User: A tryptophan on a helix of the UPF0235 protein VDG1235_2232, from Verrucomicrobiota, lies in the site this nanobody is modelled against. What makes a design better there?

The target, possibly one domain of the protein: MPSSPTSQHILSVKVLPNASRSEIAGWLEDGSLKIRIQSPPQDGKANKALIAFLAKETGVSKNQISIARGETSRQKLIAFERLSSSQWQRLPRP

The starting nanobody: QVQLVESGGGLVQAGGSLRLSCAASGSIRNINSMGWYRQAPGKQRELVAAIVNGKELLYADSVKGRFTLSRDNAKNTVYLQMNSLKPEDTAVYYCNVRSYRDYWGQGTQVTVSS

Predicted starting complex, target first:
Amino acid sequence: MPSSPTSQHILSVKVLPNASRSEIAGWLEDGSLKIRIQSPPQDGKANKALIAFLAKETGVSKNQISIARGETSRQKLIAFERLSSSQWQRLPRP
Amino acid sequence: QVQLVESGGGLVQAGGSLRLSCAASGSIRNINSMGWYRQAPGKQRELVAAIVNGKELLYADSVKGRFTLSRDNAKNTVYLQMNSLKPEDTAVYYCNVRSYRDYWGQGTQVTVSS
């Protein structure tokens, strides 16, 4: 049997809403991923857009992604279920 | 070229303690998280404990109050102090460091006998 290709993962992000487009803006020195989101800042809307964006960027389905901490904060911890190293590495280099 | 070197696993009686350590052999930039996962036979690898952004501590519910994750402030080294060990803690424990790359150790066996 090959080794397990997936695991849980926690990604720290800093979210900037009201952007002209959704995009990854880079890795911060503390390891957070800075993400601009094309969505109003109301908690439910920006959070849904963020999850959809991350699902697309990593290639996982949205149901694998949740907000573990910081649901009403721009600084968030995002939980991924069953994420592979190759899916993680789809995120841009620093 | 970065290697994670784990130590501290072994056999221990229930109720006992072990301290795992993990050191990186090279430099890793932009670390999102450091921590420990474990995998028991026939099960998926699960998060045990992680430090995110060098300051946010997360623990699996099954280990809260018994396990303590700490980091050497001068190094990219993490420790897992495991107290009040139970047979259900038996697993291979893997060190993990995540930046834009996902680094894993080779694992260290922890076996807790009744």

Reply: That tryptophan is W88. The site also takes in the target's strand residues H9 to S12, W27 and L77, and the loop residues R93 and P94. The structures and binding outcomes here are all predictions, with no measured affinities behind them. Numbering runs sequentially along each chain, without an antibody scheme. Each variant is made from, and compared with, the reference, meaning the best design so far.

User: What does N53I in CDR2 do?

Reply: It is predicted to impair binding. The asparagine hydrogen-bonds to the target's S12 and S32, whereas isoleucine only rests against S32. A purely hydrocarbon side chain may suit this polar patch poorly.

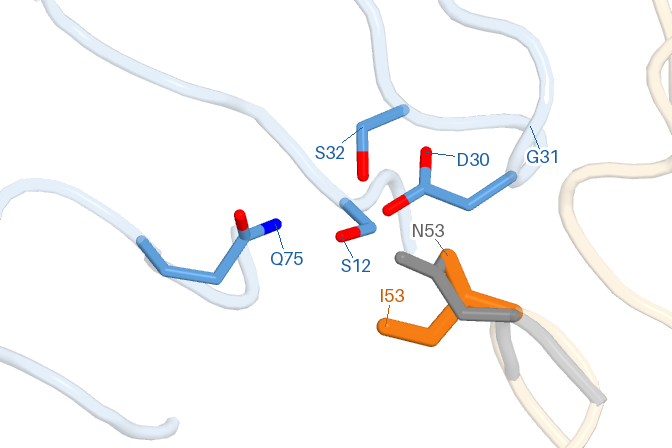
N53I near target S12, D30, G31 and S32, with the old side chain gray, the new one orange and target residues blue. These views use one predicted model apiece and draw its polar contacts as dashes; only those that persist from model to model count as bonds in the text.

User: And N32F+S33P in CDR1?

Reply: This variant ranks far lower, and no reliable pose emerges. The binder's N32 fits against the target's L11, S12 and G31, hydrogen-bonding to the backbone of S12 and G31, while S33 only grazes I10. Phenylalanine cannot make those side-chain bonds and proline restricts the backbone, so either could be responsible.

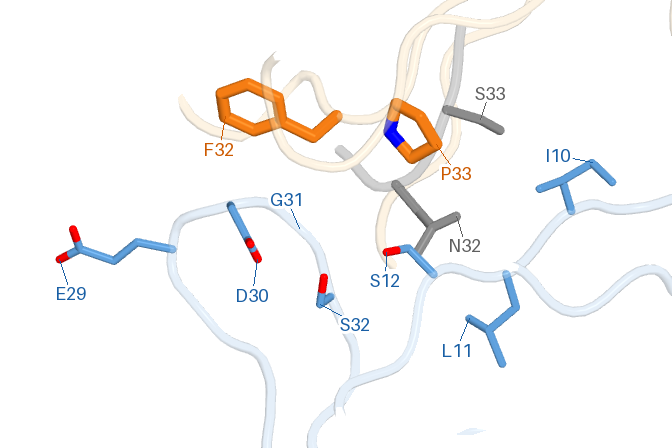
N32F+S33P beside target I10 to S12 and E29 to S32.

User: How does N30Y, also in CDR1, fare?

Reply: It is predicted to improve binding and becomes the reference. Asparagine lies against the target's W27 and P94 and hydrogen-bonds to the L28 backbone. Tyrosine gives up that bond but covers W27, L28, E29 and P94, and the binder's N32 now reaches W88. A broad aromatic face probably suits the tryptophan and proline rings.

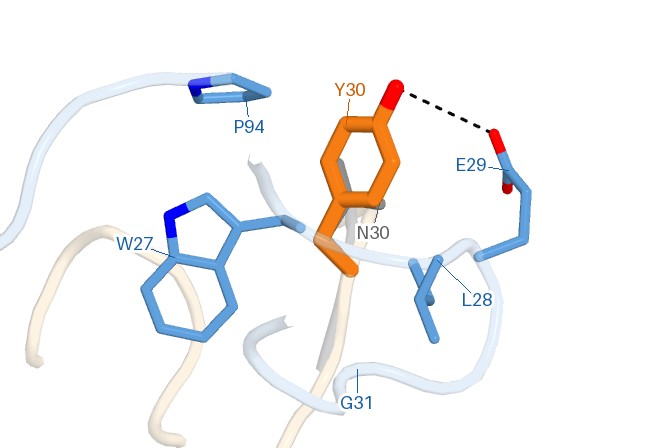
N30Y with target W27, L28, E29 and P94.

User: What about Y100Q in CDR3?

Reply: The prediction is a strongly destabilized complex. Tyrosine packs against the target's W27, R93 and P94, and glutamine keeps only W27 and P94. New framework contacts with the target's S7 and Q8 do not compensate. A flexible, polar side chain may cover this surface less well than a ring.

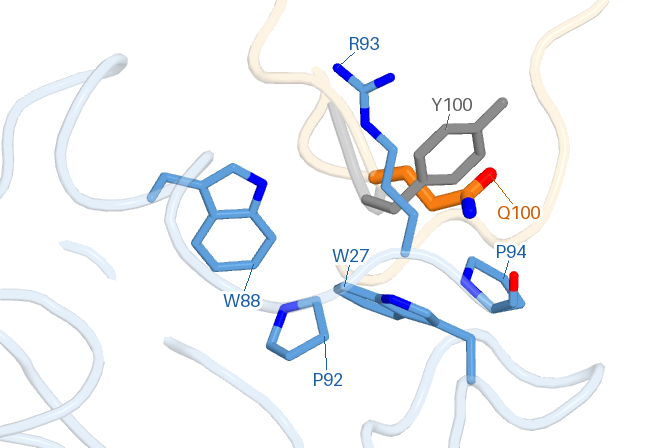
Y100Q among target W27, W88, R93 and P94.

User: N32D+Y100L?

Reply: It ranks far lower, with no dependable model of the complex. Aspartate lacks the amide donor that the binder's N32 can offer the target's backbone at S12 and G31, and leucine removes the ring beside W27, R93 and P94. Their effects cannot be separated.

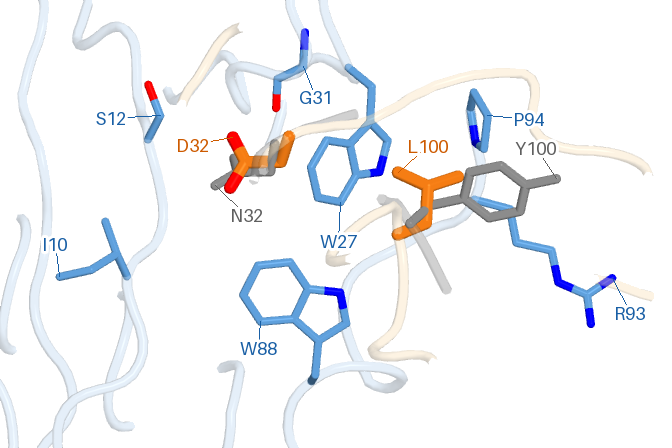
N32D+Y100L laid onto the reference pose, near target S12, W27, G31, R93 and P94.

User: What happens with Y30D+I31R in CDR1?

Reply: Predicted binding is severely impaired, and the placement becomes uncertain. Aspartate replaces the ring covering the target's W27 and P94 and could bring a negative charge near its E29. Arginine replaces an isoleucine that only brushes the target's D30 and G31. Losing the ring is a plausible cause, though neither substitution is tested alone.

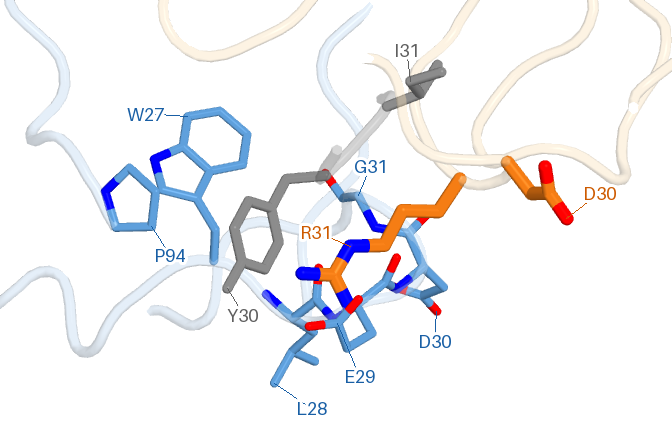
Y30D+I31R laid onto the reference pose, beside target W27 to G31 and P94.

User: And Y100P?

Reply: It ranks lower. Proline keeps only P94 of the tyrosine's target partners, and the binder shifts. Framework Q44 and R45 gain contacts with the target's R82 and Q8, but the binder's Y30 leaves W27, L28 and E29. The cost seems to extend from CDR3 to CDR1.

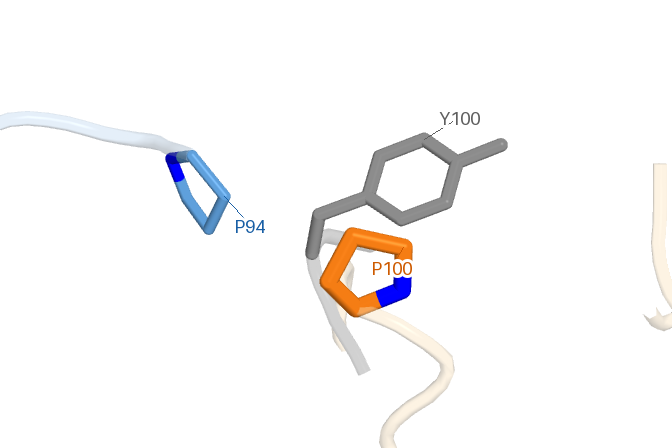
Y100P beside target P94, with the old binder laid onto the new pose.

User: How about L57Q in CDR2?

Reply: Its rank is essentially unchanged, and the reference keeps leucine. Either side chain only skims the target's R69, so the swap probably has little to disturb.

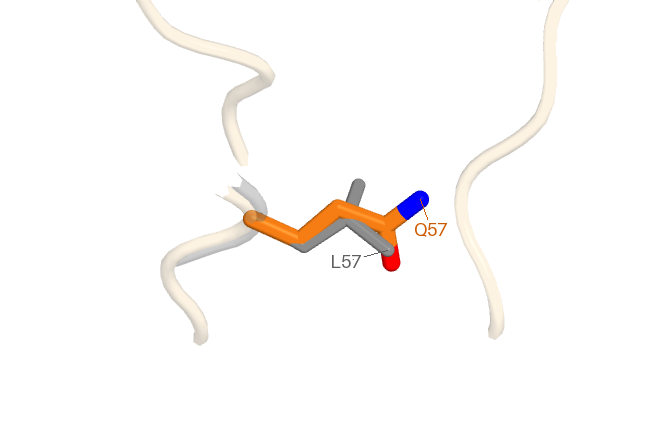
L57Q, with no target residue close enough to be drawn.

User: What does N53T do?

Reply: It is predicted to stabilize the complex and is carried forward. The asparagine's hydrogen bonds to the target's S12, S32 and D30 backbone give way to threonine packing against D30, while the binder's D102 gains contact with Q89. Those bonds therefore look dispensable. Threonine's smaller size or its hydroxyl may suit this polar edge better than isoleucine does, though the contacts do not settle it.

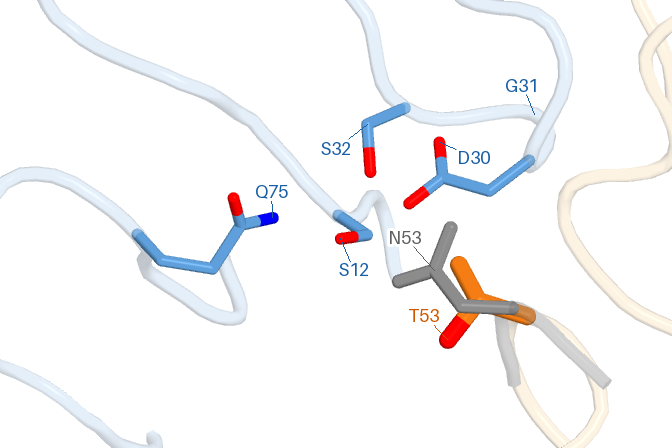
N53T near target S12, D30, G31 and S32.

User: And Y100P on this reference?

Reply: Again it is predicted to impair binding. Proline holds the target's P94 but loses W27 and R93, and the pose moves. Framework Q44 reaches the target's E81 and R82, while the binder's Y30 comes off W27 and L28 and its R29 loses a salt bridge to the target's E29.

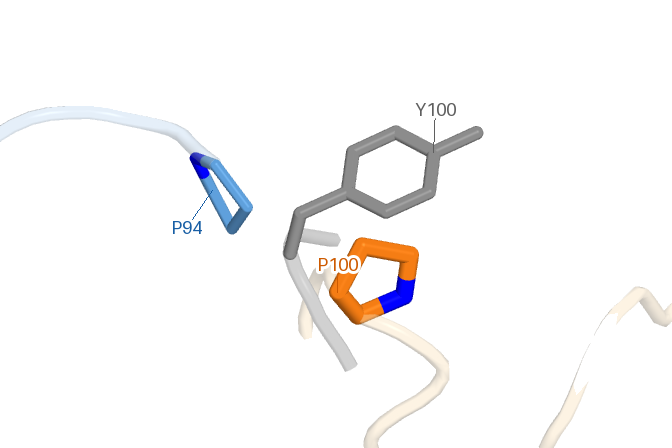
Y100P next to target P94, with the old binder laid onto the new pose.

User: What about R29F+V52I, in CDR1 and CDR2?

Reply: The pair ranks lower. Phenylalanine gives up the salt bridge to the target's E29 and finds no stable partner. Isoleucine adds the target's L77 to the valine's contact with I10, but the binder's D102 loses Q89. Which change costs more is unclear.

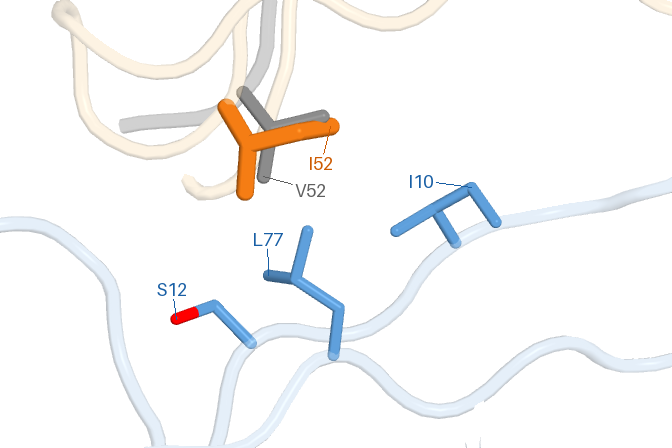
V52I with target I10, S12 and L77.

User: D102S in CDR3?

Reply: The complex is predicted to be greatly destabilized, with no trustworthy pose. Aspartate hydrogen-bonds to the target's S85, lies against S85, W88 and Q89, and bonds to Q89 through its backbone. Serine is shorter and uncharged, which suggests that the carboxylate anchors CDR3 to this helix.

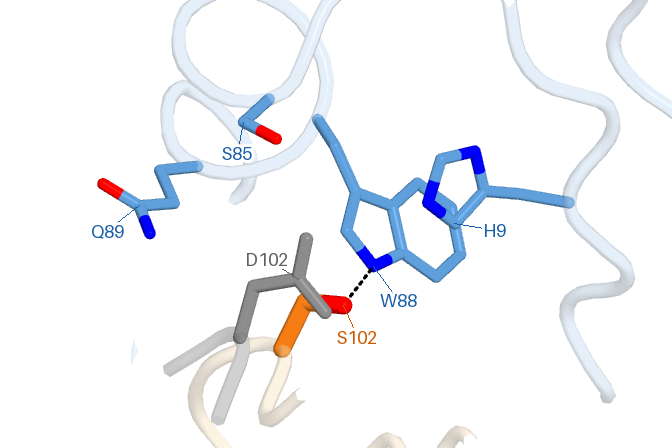
D102S facing target H9, S85, W88 and Q89.

User: How does R98G+Y100P, both in CDR3, fare?

Reply: It ranks higher and becomes the reference. Arginine hydrogen-bonds to the target's H9 and packs against H9 and W88, whereas glycine hardly reaches W88. Proline now touches both W27 and P94. Framework R45 and L47 gain backbone hydrogen bonds with the target's Q8, although Y37 loses its bond there.

Y100P alone ranks lower on the same reference, so R98G makes the difference when proline is present. Removing the long side chain may let the binder settle differently. R98G is not tested by itself.

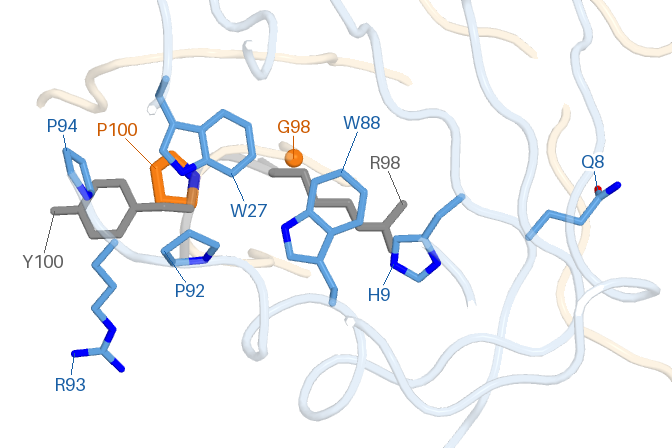
R98G+Y100P among target Q8, H9, W27, W88, R93 and P94.

User: And R29Y+I31W in CDR1?

Reply: A large loss of binding is predicted. Tyrosine drops the salt bridge to the target's E29. Tryptophan packs against the target's E29, D30 and G31, far more closely than isoleucine, but the binder's Y30 loses W27, L28 and E29. The added bulk may displace a more useful ring.

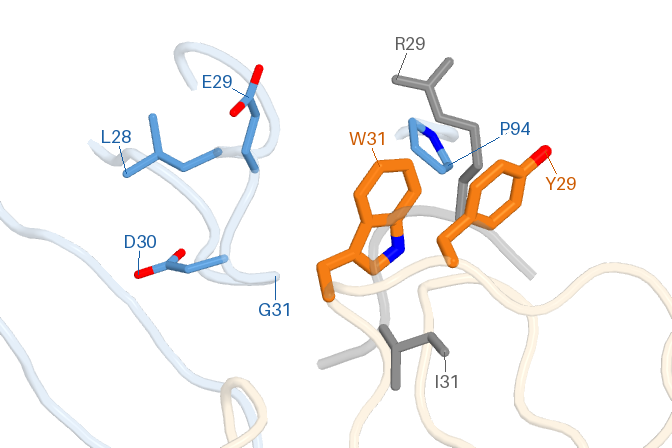
R29Y+I31W beside target L28 to G31 and P94.

User: What about R29P+M34E, also in CDR1?

Reply: This pair is predicted to improve binding, and both substitutions are kept. Proline also gives up the salt bridge to the target's E29, so that bridge appears unnecessary. Neither new residue has a lasting target contact, and neither does the old methionine, so contacts do not explain the gain. A change in loop shape is possible.

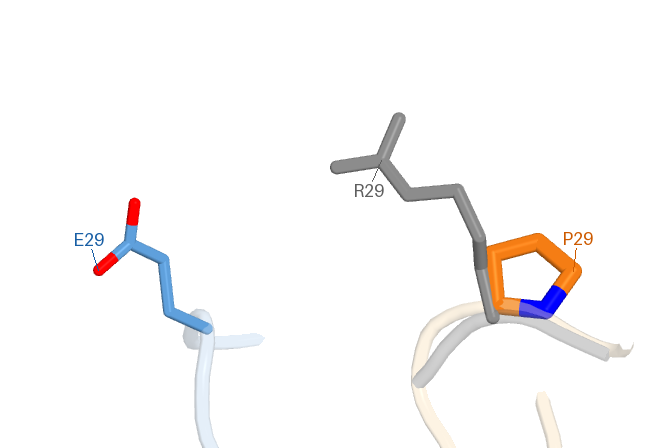
R29P beside target E29.

User: S99L+D102Y in CDR3?

Reply: It ranks much lower. Leucine packs against the target's W27 and W88, but the backbone hydrogen bond from position 99 to W88 disappears. Tyrosine lies against H9 and W88 without the aspartate's bonds to H9, S85 and Q89. Nonpolar packing seems a poor replacement for this polar network.

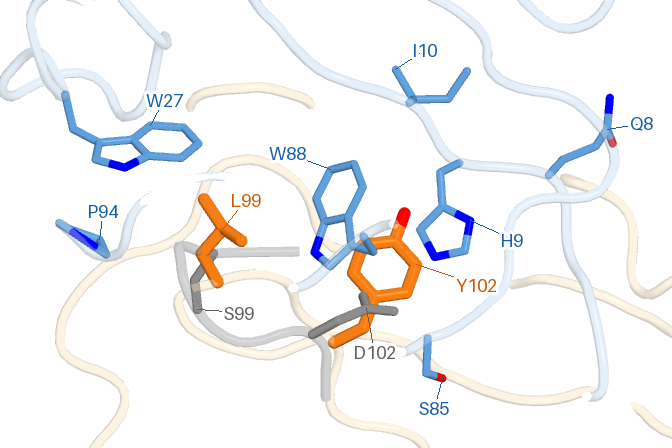
S99L+D102Y among target H9, W27, S85 and W88.

User: What does N32S+R101Y, spanning CDR1 and CDR3, do?

Reply: It is predicted to destabilize the complex sharply. Serine retains the target's G31 but loses the asparagine's contacts with L11, S12 and W27. Tyrosine removes a positive charge near the target's R93, touches P94 and makes a backbone bond to W88, while the binder's S99 and D102 lose their backbone bonds to that helix. Any relief of repulsion appears outweighed, but either substitution could be at fault.

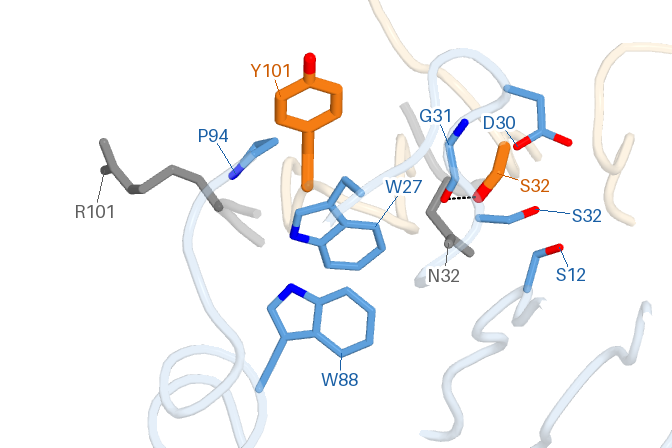
N32S+R101Y with target S12, W27, G31, W88 and P94.

User: And L58D+S99L, in CDR2 and CDR3?

Reply: The variant falls far below the reference in rank, without a convincing pose. Aspartate puts a charge where L58 meets the target's hydrophobic I10 and L77, which is probably costly. S99L may again disturb the backbone bond to W88, so the cause remains open.

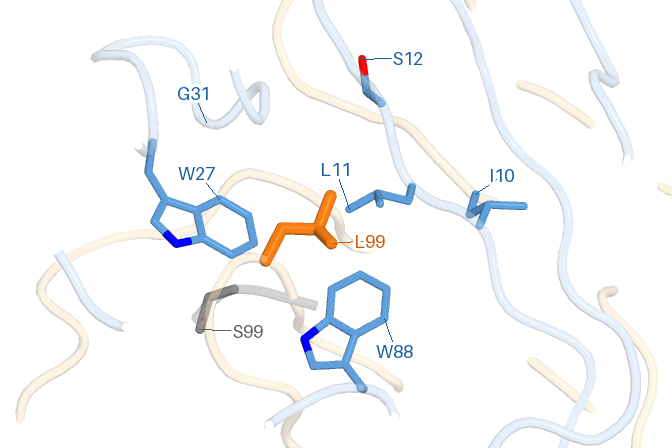
S99L laid onto the reference pose, near target W27 and W88.

User: How about G98N+D102E in CDR3?

Reply: Binding is predicted to be impaired. Asparagine packs against the target's W88, which glycine only grazes. Glutamate keeps the bond to H9 and touches S85, but loses the S85 hydrogen bond and the contacts with W88 and Q89. The binder's N32 also loses its bond to the target's G31. Extra length at either position may spoil the fit.

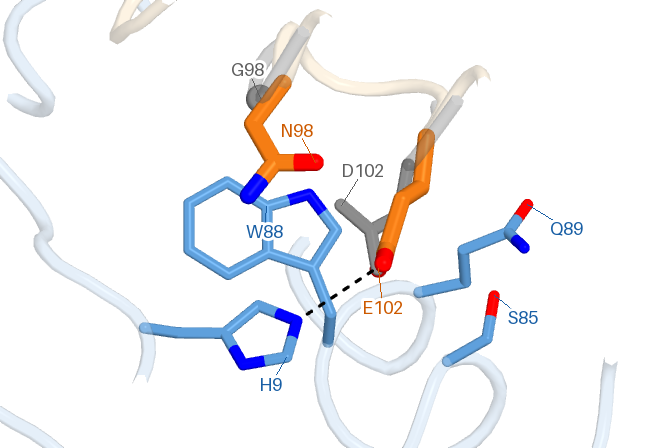
G98N+D102E facing target H9, S85, W88 and Q89.

User: Which design comes out best, and what does this target want?

Reply: The best carries R29P+N30Y+M34E+N53T+R98G+Y100P. It ranks far higher than the start, with a confidently predicted interface.

Its sequence: QVQLVESGGGLVQAGGSLRLSCAASGSIPYINSEGWYRQAPGKQRELVAAIVTGKELLYADSVKGRFTLSRDNAKNTVYLQMNSLKPEDTAVYYCNVGSPRDYWGQGTQVTVSS

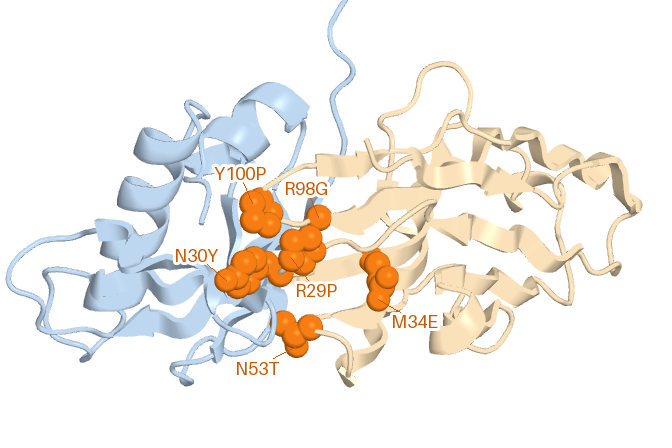
The whole final complex, with the target pale blue, the binder pale orange and side chains that differ from the start as orange spheres.

The predictions favor an aromatic ring at binder position 30, over the target's W27 and P94, and aspartate at 102, against H9 and the helix residues S85, W88 and Q89. They favor threonine at 53, and glycine at 98 paired with proline at 100. While R98 remains, tyrosine is the preferred residue tried at 100.

On evidence from paired substitutions only, they also favor asparagine at 32 for the target's backbone at S12 and G31, hydrophobic leucine at 58 for I10 and L77, small serine at 99 beside W88, and P29 together with E34. In the final model, framework R45 and L47 add backbone bonds to the target's Q8, and E56 forms a salt bridge with R69.

The predictions argue against replacing D102 or N32, placing an acid at 30 or 58, and adding bulk at 31 or 99. New packing tends to rank poorly when it costs Y30 its contacts or D102 its hydrogen bonds.